# Mutations in a nanobody directed at a YgjP-like metallopeptidase domain

The target was a YgjP-like metallopeptidase domain-containing protein from Rhodospirillales, possibly represented here by a single domain. The starting site comprised an arginine-rich strand and a nearby helix bearing aromatic and polar side chains. All structures and outcomes below reflect computed predictions of the interface rather than laboratory measurements.

Target sequence: MPLDSRIPSHLTFEGREVPLELRVSPRARRLSLRLDPGRGGLVLTLPEGLPVARGLDFVERQSGWIAGRLAQLPPRVPFADGAVLPILGADHQIRHAPWARAAVWQDGGLLWVSGAAEHLPRRVTDWLKSEARRQVARRAREKAAGLPALAETRRIRQLGRIAVRETTSRWGSCTARGDLSFCWRLVLAPEAVLDYVVAHEVAHLAHLDHSPAFWRLCRQLTGEADRSRDWLRHHGMRLQRFG

Starting nanobody (VHH) sequence: EVQLLESGGGEVQPGGSLRLSCAASGFTGSIDLMSWYRQAPGKQREWVSTITRGGSTAYAESVKGRFTISRDNAKNTLYLQMSSLRAEDTAVYYCAALVPSSGPPFEGALIFELYWGQGTLVTVKP

Predicted complex (target, then binder):
Amino acid sequence: MPLDSRIPSHLTFEGREVPLELRVSPRARRLSLRLDPGRGGLVLTLPEGLPVARGLDFVERQSGWIAGRLAQLPPRVPFADGAVLPILGADHQIRHAPWARAAVWQDGGLLWVSGAAEHLPRRVTDWLKSEARRQVARRAREKAAGLPALAETRRIRQLGRIAVRETTSRWGSCTARGDLSFCWRLVLAPEAVLDYVVAHEVAHLAHLDHSPAFWRLCRQLTGEADRSRDWLRHHGMRLQRFG
Amino acid sequence: EVQLLESGGGEVQPGGSLRLSCAASGFTGSIDLMSWYRQAPGKQREWVSTITRGGSTAYAESVKGRFTISRDNAKNTLYLQMSSLRAEDTAVYYCAALVPSSGPPFEGALIFELYWGQGTLVTVKP
Repeated sequence: MPLDSRIPSHLTFEGREVPLELRVSPRARRLSLRLDPGRGGLVLTLPEGLPVARGLDFVERQSGWIAGRLAQLPPRVPFADGAVLPILGADHQIRHAPWARAAVWQDGGLLWVSGAAEHLPRRVTDWLKSEARRQVARRAREKAAGLPALAETRRIRQLGRIAVRETTSRWGSCTARGDLSFCWRLVLAPEAVLDYVVAHEVAHLAHLDHSPAFWRLCRQLTGEADRSRDWLRHHGMRLQRFG
Repeated sequence: EVQLLESGGGEVQPGGSLRLSCAASGFTGSIDLMSWYRQAPGKQREWVSTITRGGSTAYAESVKGRFTISRDNAKNTLYLQMSSLRAEDTAVYYCAALVPSSGPPFEGALIFELYWGQGTLVTVKP
């Protein structure tokens, strides 16, 4: 059955090619179609048993929804000399300084980047990932230390590893072992929004679901939980357009 | 809650005809597409035919030209007119419906659920 070659990697809508990622979910009864803002493409998830051709027919029937979602994509902001990045909500302009000894550093409203211009996108990305890791790790440790006094349960899991990742499906996660993971692009959100996502995942050390007790704890761990959730709903897509 | 009830199955001679029906109930929104599947004894369930809300149809090669799918959107009822039946058409026939999820909205996603009926047996006598 040599049929993976019959699944297109792109679809064409109104003369433009749109990337397509297909997934088959072995336990889902659901068909889902979503936009991946980073690639500017689509992710189609099919329930097991629905033929791929029927899923592709479904996507074609959704052309109006797809066109609308693509039209709402914010412009891409490549990492280049002169680009403006909202680091923790404060605008910083990238400035290329090929002669400088330090690879990347922050000075006021500037983000200085040394070396050859061809390395600039990678160096900015690496710096942002490093800054994201510092920010989430510090906040997670501070908030986790406060859990015994705040949580309504005695069953609080130990804070485990803290990682940053490239992902477009979630801003953060907490495993059963207490390991936390965050999208590095959170460093481009307002400081309160990054803080909220950290608080959300730390609260999972005490509460695995999103119960009222979970939300009471989350709101004690960060000062603007509801506003930050709303910000991500309205502006999260933009964060995925940098770089 | 959506329920799918198939009817119209039975025994038939080779070359004969049957009309299957599938009534959808408990649904409060539109059904995106409806399909027929079948499962012969000892075999995996296989797709037979699909019709969209707008009336576009598709058929498996094994039934093309012999089966006709139709739907009544006002009654949420799916039909399969089967003709020139053969022994290999013997199977339990299942209705399936793809329905928009009524759950919380996921920003940037369309989510649909696939519901299955209980099946109706079609037997083509050798």

Residues are numbered sequentially along each chain, not by an antibody convention. In the starting model, the binder's third complementarity-determining region (CDR3) ran alongside the target strand. Binder Gly108, Leu110, Phe112 and Leu114 formed backbone hydrogen bonds with target Leu35, Leu33, Leu31 and Arg29, respectively. Binder Asp32 in CDR1 and Thr52 in CDR2 met the helix, while framework residues Tyr37 and Trp47 rested against target Pro51. Each design was made from the running best, initially this starting sequence, and compared with it.

## Design 1: A58G/I111L

In the predictions, A58G/I111L appeared to compromise binding. Binder Ala58 in CDR2 had only grazed target Arg54, while binder Ile111 in CDR3 had rested against target Arg30. The variant could not be placed with confidence and was dropped. Glycine adds flexibility and leucine lacks isoleucine's strand-favoring β-branch, but neither mutation could be blamed individually.

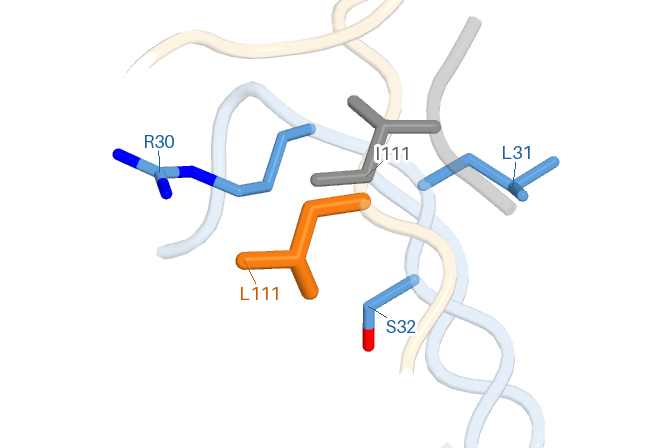
I111L is shown with the old side chain in gray, the new one in orange and target Arg30, Leu31 and Ser32 in blue. Dashes in these pictures mark polar contacts in a single prediction; a bond that most other predictions lack is treated as absent in the text.

## Design 2: A109T

With A109T, binding was expected to decrease relative to the running best. Binder Ala109 had contacted target Arg34 from the paired stretch of CDR3, and no reliable pose emerged for threonine. Since threonine generally suits strands, its added bulk or polarity may have been the difficulty. Alanine was retained.

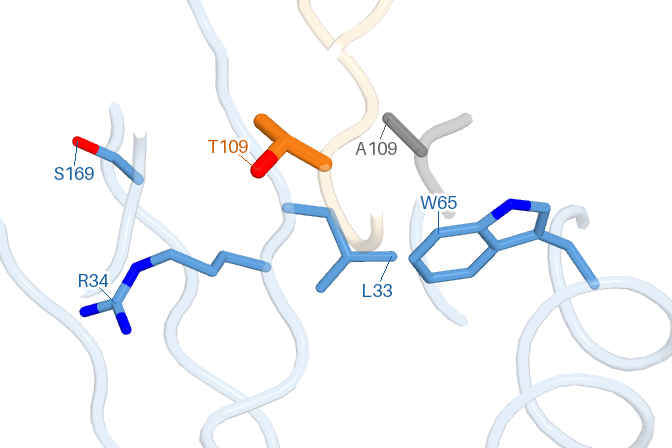
A109T is shown with target Leu33, Arg34, Trp65 and Ser169.

## Design 3: E113D

The binder was modified through E113D, and its predicted affinity held steady. Binder Glu113 in CDR3 had formed a salt bridge with target Arg30. The shorter aspartate preserved that bridge and also packed against the arginine, suggesting that either acid could reach it. The mutation was not carried forward.

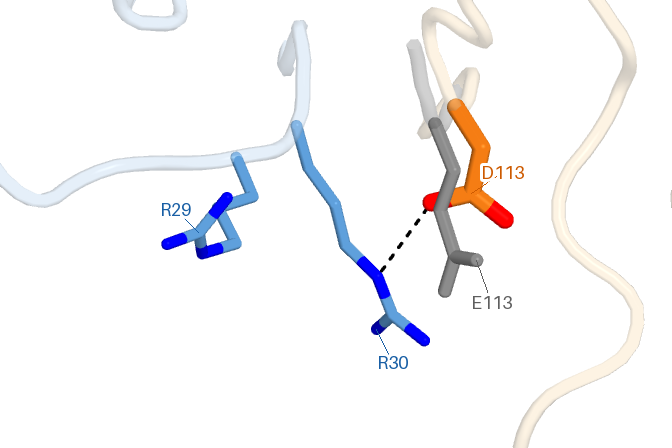
E113D is shown beside target Arg29 and Arg30.

## Design 4: A109F

As modelled, A109F appeared to weaken binding. It put a large ring where the methyl group of binder Ala109 had met target Arg34, and the resulting pose was uncertain. Together with A109T, this suggested limited room for larger side chains, whether polar or hydrophobic. Alanine again stayed.

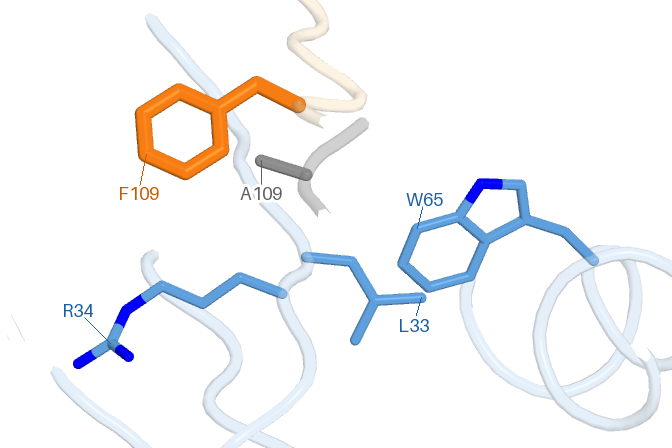
A109F is overlaid on the earlier pose with target Leu33, Arg34 and Trp65.

## Design 5: L98Y

Once L98Y was introduced, binding was expected to fall below that of the running best. Binder Leu98, near the start of CDR3, had joined target Leu31 and Phe58 in a hydrophobic cluster. Tyrosine's longer ring and polar hydroxyl may have fitted that cluster poorly, although no dependable pose was available to show this. Leucine was kept.

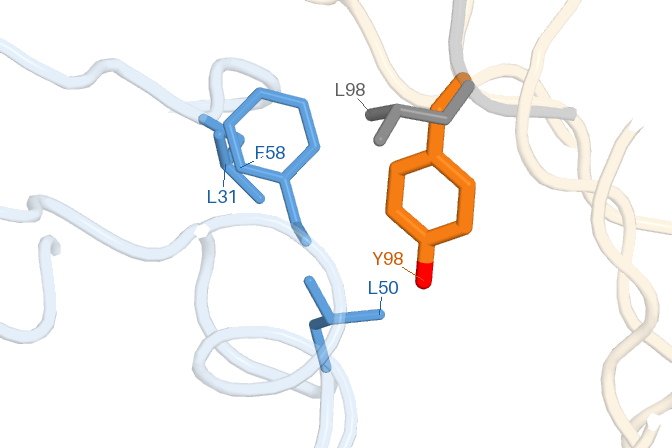
L98Y is overlaid on the earlier pose with target Leu31, Leu50 and Phe58.

## Design 6: I111Y

The binder received I111Y, and its predicted affinity fell. Binder Ile111 had lain against target Arg30, between CDR3 residues that hydrogen-bonded to the target strand. Tyrosine can stack on arginine, but the variant gave no confident arrangement and was discarded. The compact shape of isoleucine may have supported the strand pairing better.

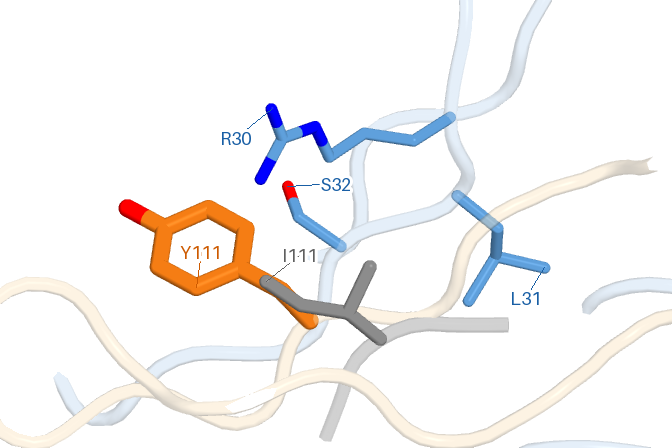
I111Y is shown with target Arg30, Leu31 and Ser32.

## Design 7: D32Q

According to the computation, D32Q appeared to impair binding. Binder Asp32 in CDR1 had touched target Phe58 and formed a salt bridge with target Arg61. Glutamine removed the charge, perhaps without supplying a compensating interaction, though its contacts could not be assigned reliably. The running best was unchanged.

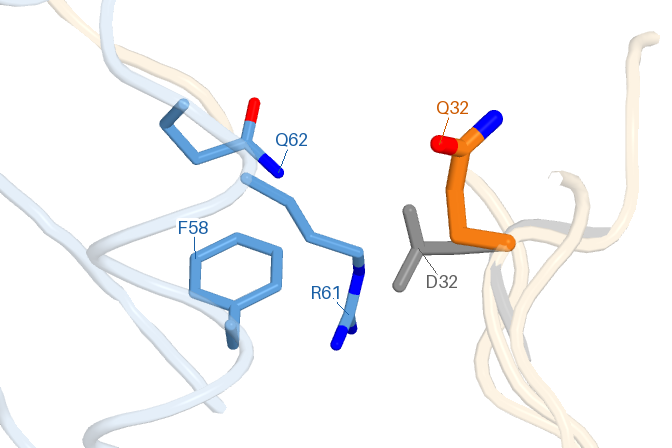
D32Q is overlaid on the earlier pose with target Phe58, Arg61 and Gln62.

## Design 8: I111R

For I111R, binding was expected to decrease relative to the running best. The isoleucine that had contacted target Arg30 gave way to a long, positive side chain, and the binder's placement became uncertain. Charge repulsion may have contributed, but uncharged tyrosine had also fared worse, making the loss of isoleucine's shape a plausible common cause. The mutation was rejected.

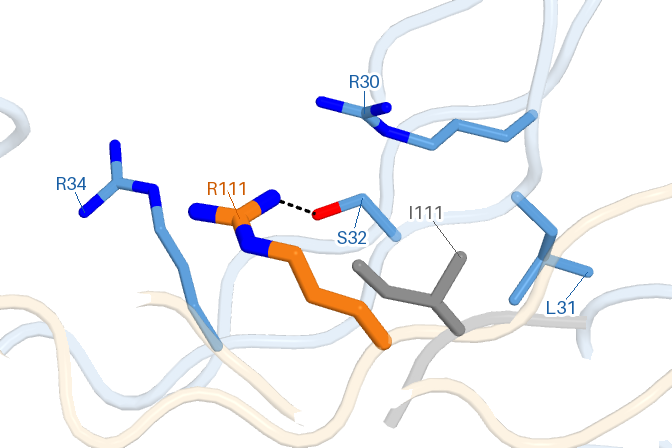
I111R is shown with target Arg30, Leu31, Ser32 and Arg34.

## Design 9: F112M

The binder was altered by F112M, and its computed affinity stayed about the same. Like phenylalanine, methionine at this CDR3 position kept the backbone hydrogen bond to target Leu31 and nestled against target Leu31 and Phe58. Binder Leu98, however, lost contact with target Phe58. A flexible hydrophobic side chain seemed an adequate substitute for the ring, but phenylalanine was retained.

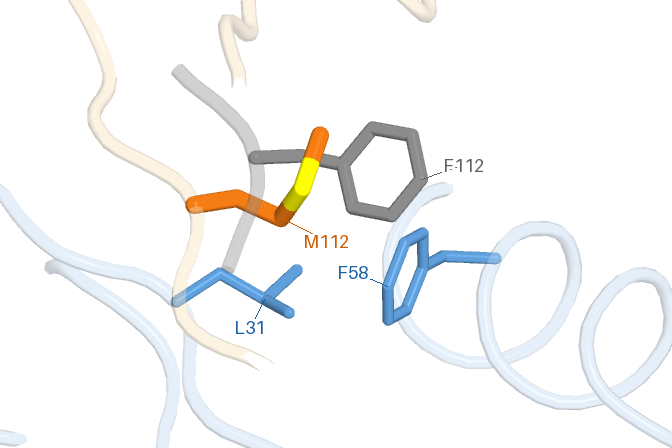
F112M is shown with target Leu31 and Phe58.

## Design 10: D32L

In the predictions, D32L appeared to compromise binding. Leucine could not reproduce the salt bridge from binder Asp32 to target Arg61. A hydrophobic residue might have suited neighboring target Phe58, but no trustworthy pose supported that idea. As with glutamine, the charge seemed to have been lost without adequate compensation, and the mutation was dropped.

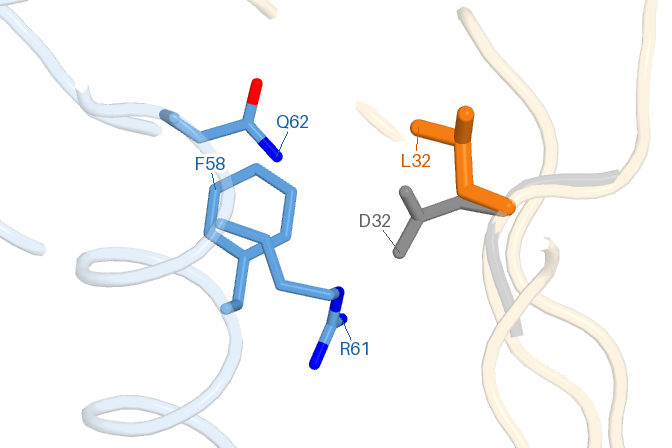
D32L is overlaid on the earlier pose with target Phe58, Arg61 and Gln62.

## Design 11: L110V/Y115F

With L110V/Y115F, binding was expected to be weaker than in the running best. Besides its backbone bond, binder Leu110 had packed against target Leu33, Gln62 and Trp65, while binder Tyr115 had leaned on target Arg29. Valine shortened one CDR3 side chain, and phenylalanine removed the other's hydroxyl. The pose was unreliable and either change could have been responsible, so the cause remained open. Neither was kept.

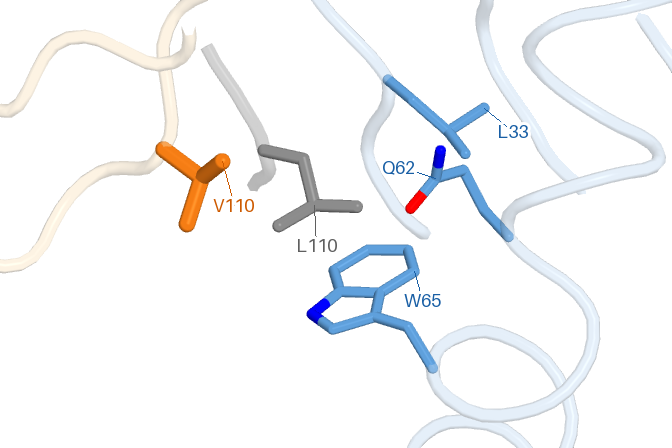
L110V is overlaid on the earlier pose with target Leu33, Gln62 and Trp65.

## Design 12: D32Y

The binder was modified through D32Y, and its predicted affinity rose sharply. Binder Tyr32 maintained contact with target Phe58 and exchanged the salt bridge to target Arg61 for a hydrogen bond to target Gln62. A negative charge was therefore dispensable here. Tyrosine probably suited the helix by combining an aromatic surface with a hydrogen-bonding tip, a combination that neither glutamine nor leucine offered. This design became the running best.

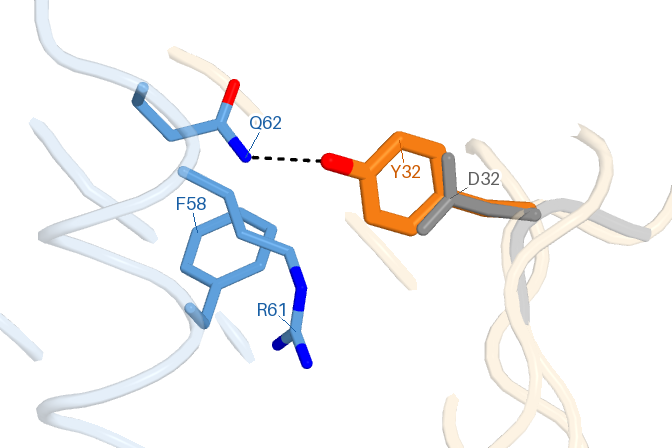
D32Y is shown with target Phe58, Arg61 and Gln62, with the old binder laid onto the new pose.

## Design 13: E113D

Modelled on the D32Y background, E113D appeared neutral for binding. Aspartate kept the salt bridge to target Arg30 but lost the contact that glutamate now made with target Arg29. Elsewhere, binder Thr52 gained contact with target Arg61. The length of the acid again seemed to matter little, and glutamate remained.

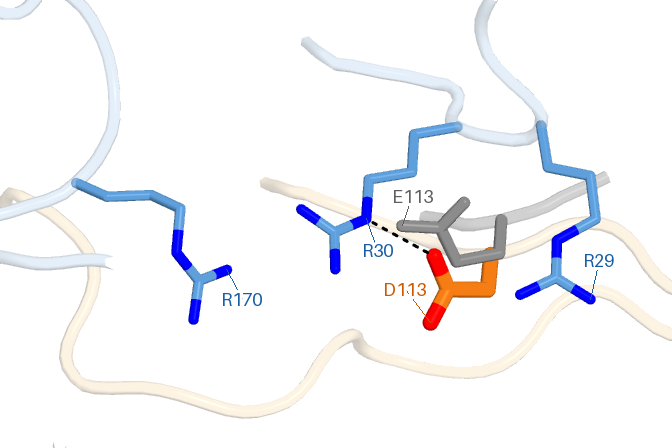
E113D is shown with target Arg29, Arg30 and Arg170.

## Design 14: E107P/G108N

Once E107P/G108N was introduced, binding was expected to increase relative to the running best. In CDR3, binder Glu107 had rested on target Arg233, whereas proline lay against target Trp171, Gly236, Met237 and Gln240. Binder Asn108 preserved glycine's backbone hydrogen bond with target Leu35 and added contact with target Met237.

Farther away, binder Ser102 and Gly103 gained backbone hydrogen bonds to target Arg229, and binder Thr28 reached target Pro212. Proline may have stiffened the loop while offering a nonpolar surface to the tryptophan and methionine, but the mutations were not tested separately. Both joined D32Y in the running best.

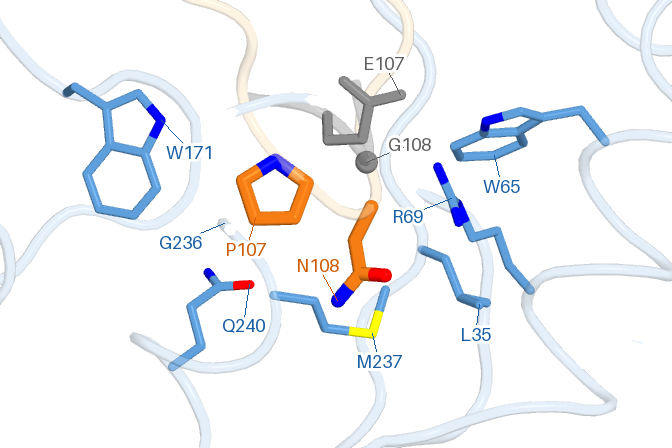
E107P/G108N is shown with target residues including Leu35, Trp171, Gly236, Met237 and Gln240.

## Design 15: T28Q

The binder received T28Q, and its predicted affinity held steady. Binder Thr28 in CDR1 had contacted target Ser211 and Pro212 and hydrogen-bonded to the backbone of target His210. Glutamine kept the packing without the hydrogen bond, suggesting that this bond contributed little. Threonine was retained.

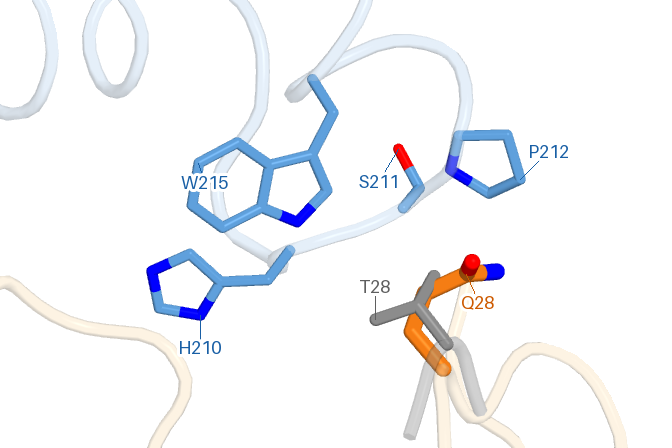
T28Q is shown with target His210, Ser211, Pro212 and Trp215.

## Design 16: E113Y

In the computation, E113Y appeared to leave binding about level. Binder Glu113 by now only brushed target Arg29 and Arg30, and tyrosine packed against both. The pose shifted, bringing binder Leu110 against target Leu33. However, binder Thr28 lost contact with target Pro212, and binder Ser102 lost both its contact with target His210 and its hydrogen bond to target Arg229. These gains and losses may have cancelled, and the mutation was not adopted.

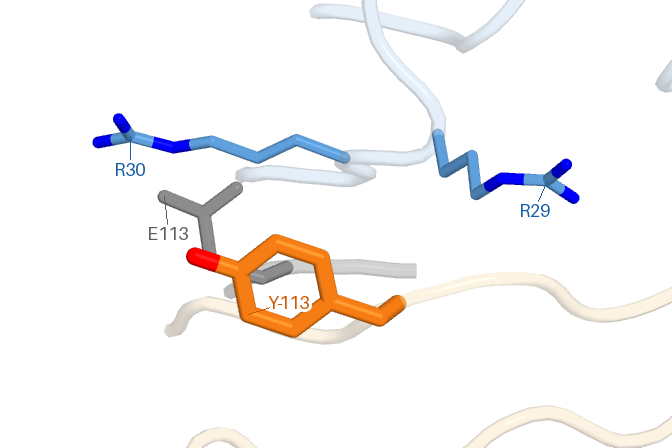
E113Y is shown beside target Arg29 and Arg30.

## Design 17: S101D

With S101D, binding was expected to increase over the running best. Binder Ser101 in CDR3 had made only marginal contact with target Arg229, and aspartate was similarly peripheral to target His210. The direct contacts did not explain the gain, although longer-range attraction to the arginine-rich site or an effect on loop shape was possible. The mutation was kept.

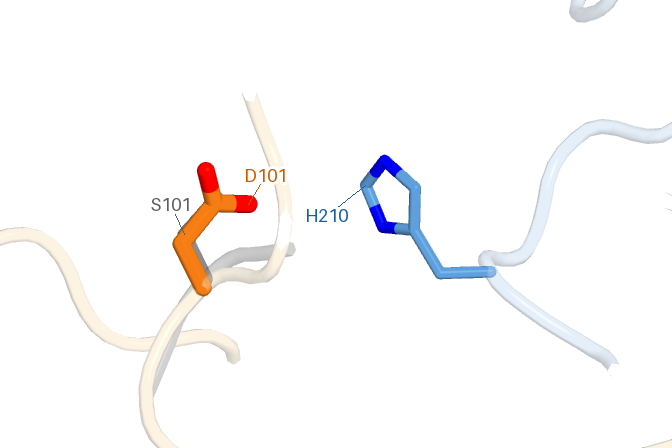
S101D is shown with target His210.

## The combined design: D32Y/S101D/E107P/G108N

The overall best design carried D32Y/S101D/E107P/G108N. It was predicted to bind far better than the starting nanobody, and its interface was modelled with confidence.

Final sequence: EVQLLESGGGEVQPGGSLRLSCAASGFTGSIYLMSWYRQAPGKQREWVSTITRGGSTAYAESVKGRFTISRDNAKNTLYLQMSSLRAEDTAVYYCAALVPDSGPPFPNALIFELYWGQGTLVTVKP

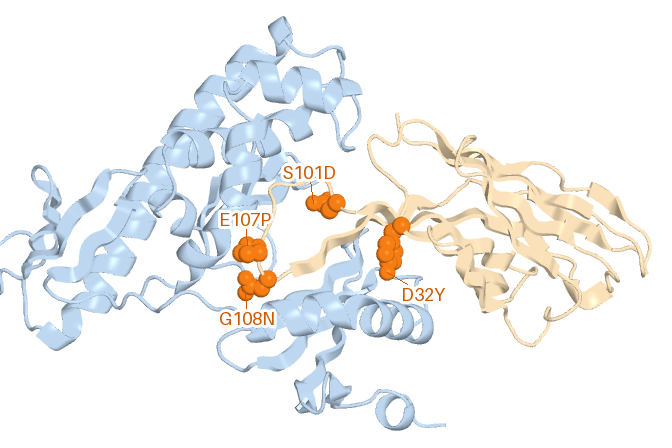
The whole final complex is shown with the target in pale blue, the binder in pale orange and the side chains that differ from the start as orange spheres.

## What the predictions favored for this target

The predictions favored a CDR3 paired with the target strand, with binder Asn108, Leu110 and Phe112 bonded through their backbones to target Leu35, Leu33 and Leu31. Between them, a small alanine at binder position 109 and a β-branched isoleucine at 111 fared best. Hydrophobic side chains faced the helix: binder Leu110 met target Gln62 and Trp65, while binder Leu98 and Phe112 met target Phe58. Methionine was tolerated in place of Phe112.

The largest predicted gain came from tyrosine at binder position 32, which engaged both target Phe58 and Gln62. The models also favored binder Asp101 and the Pro107/Asn108 pair. In the final model, the intervening loop covered a further surface, with binder Pro104, Pro105 and Phe106 gathered around target Trp171, although those positions were never varied. Binder position 28 tolerated glutamine, and position 113 accepted aspartate or tyrosine, without clear benefit.

On the binder, the predictions argued against threonine or phenylalanine at 109, tyrosine or arginine at 111, tyrosine at 98, and glutamine or leucine at 32. A58G/I111L and L110V/Y115F were disfavored as pairs. All of these were assessed only on the starting background. Overall, the models favored preserving the small and hydrophobic side chains along the paired strand while extending the interface through CDR1 and the preceding part of CDR3.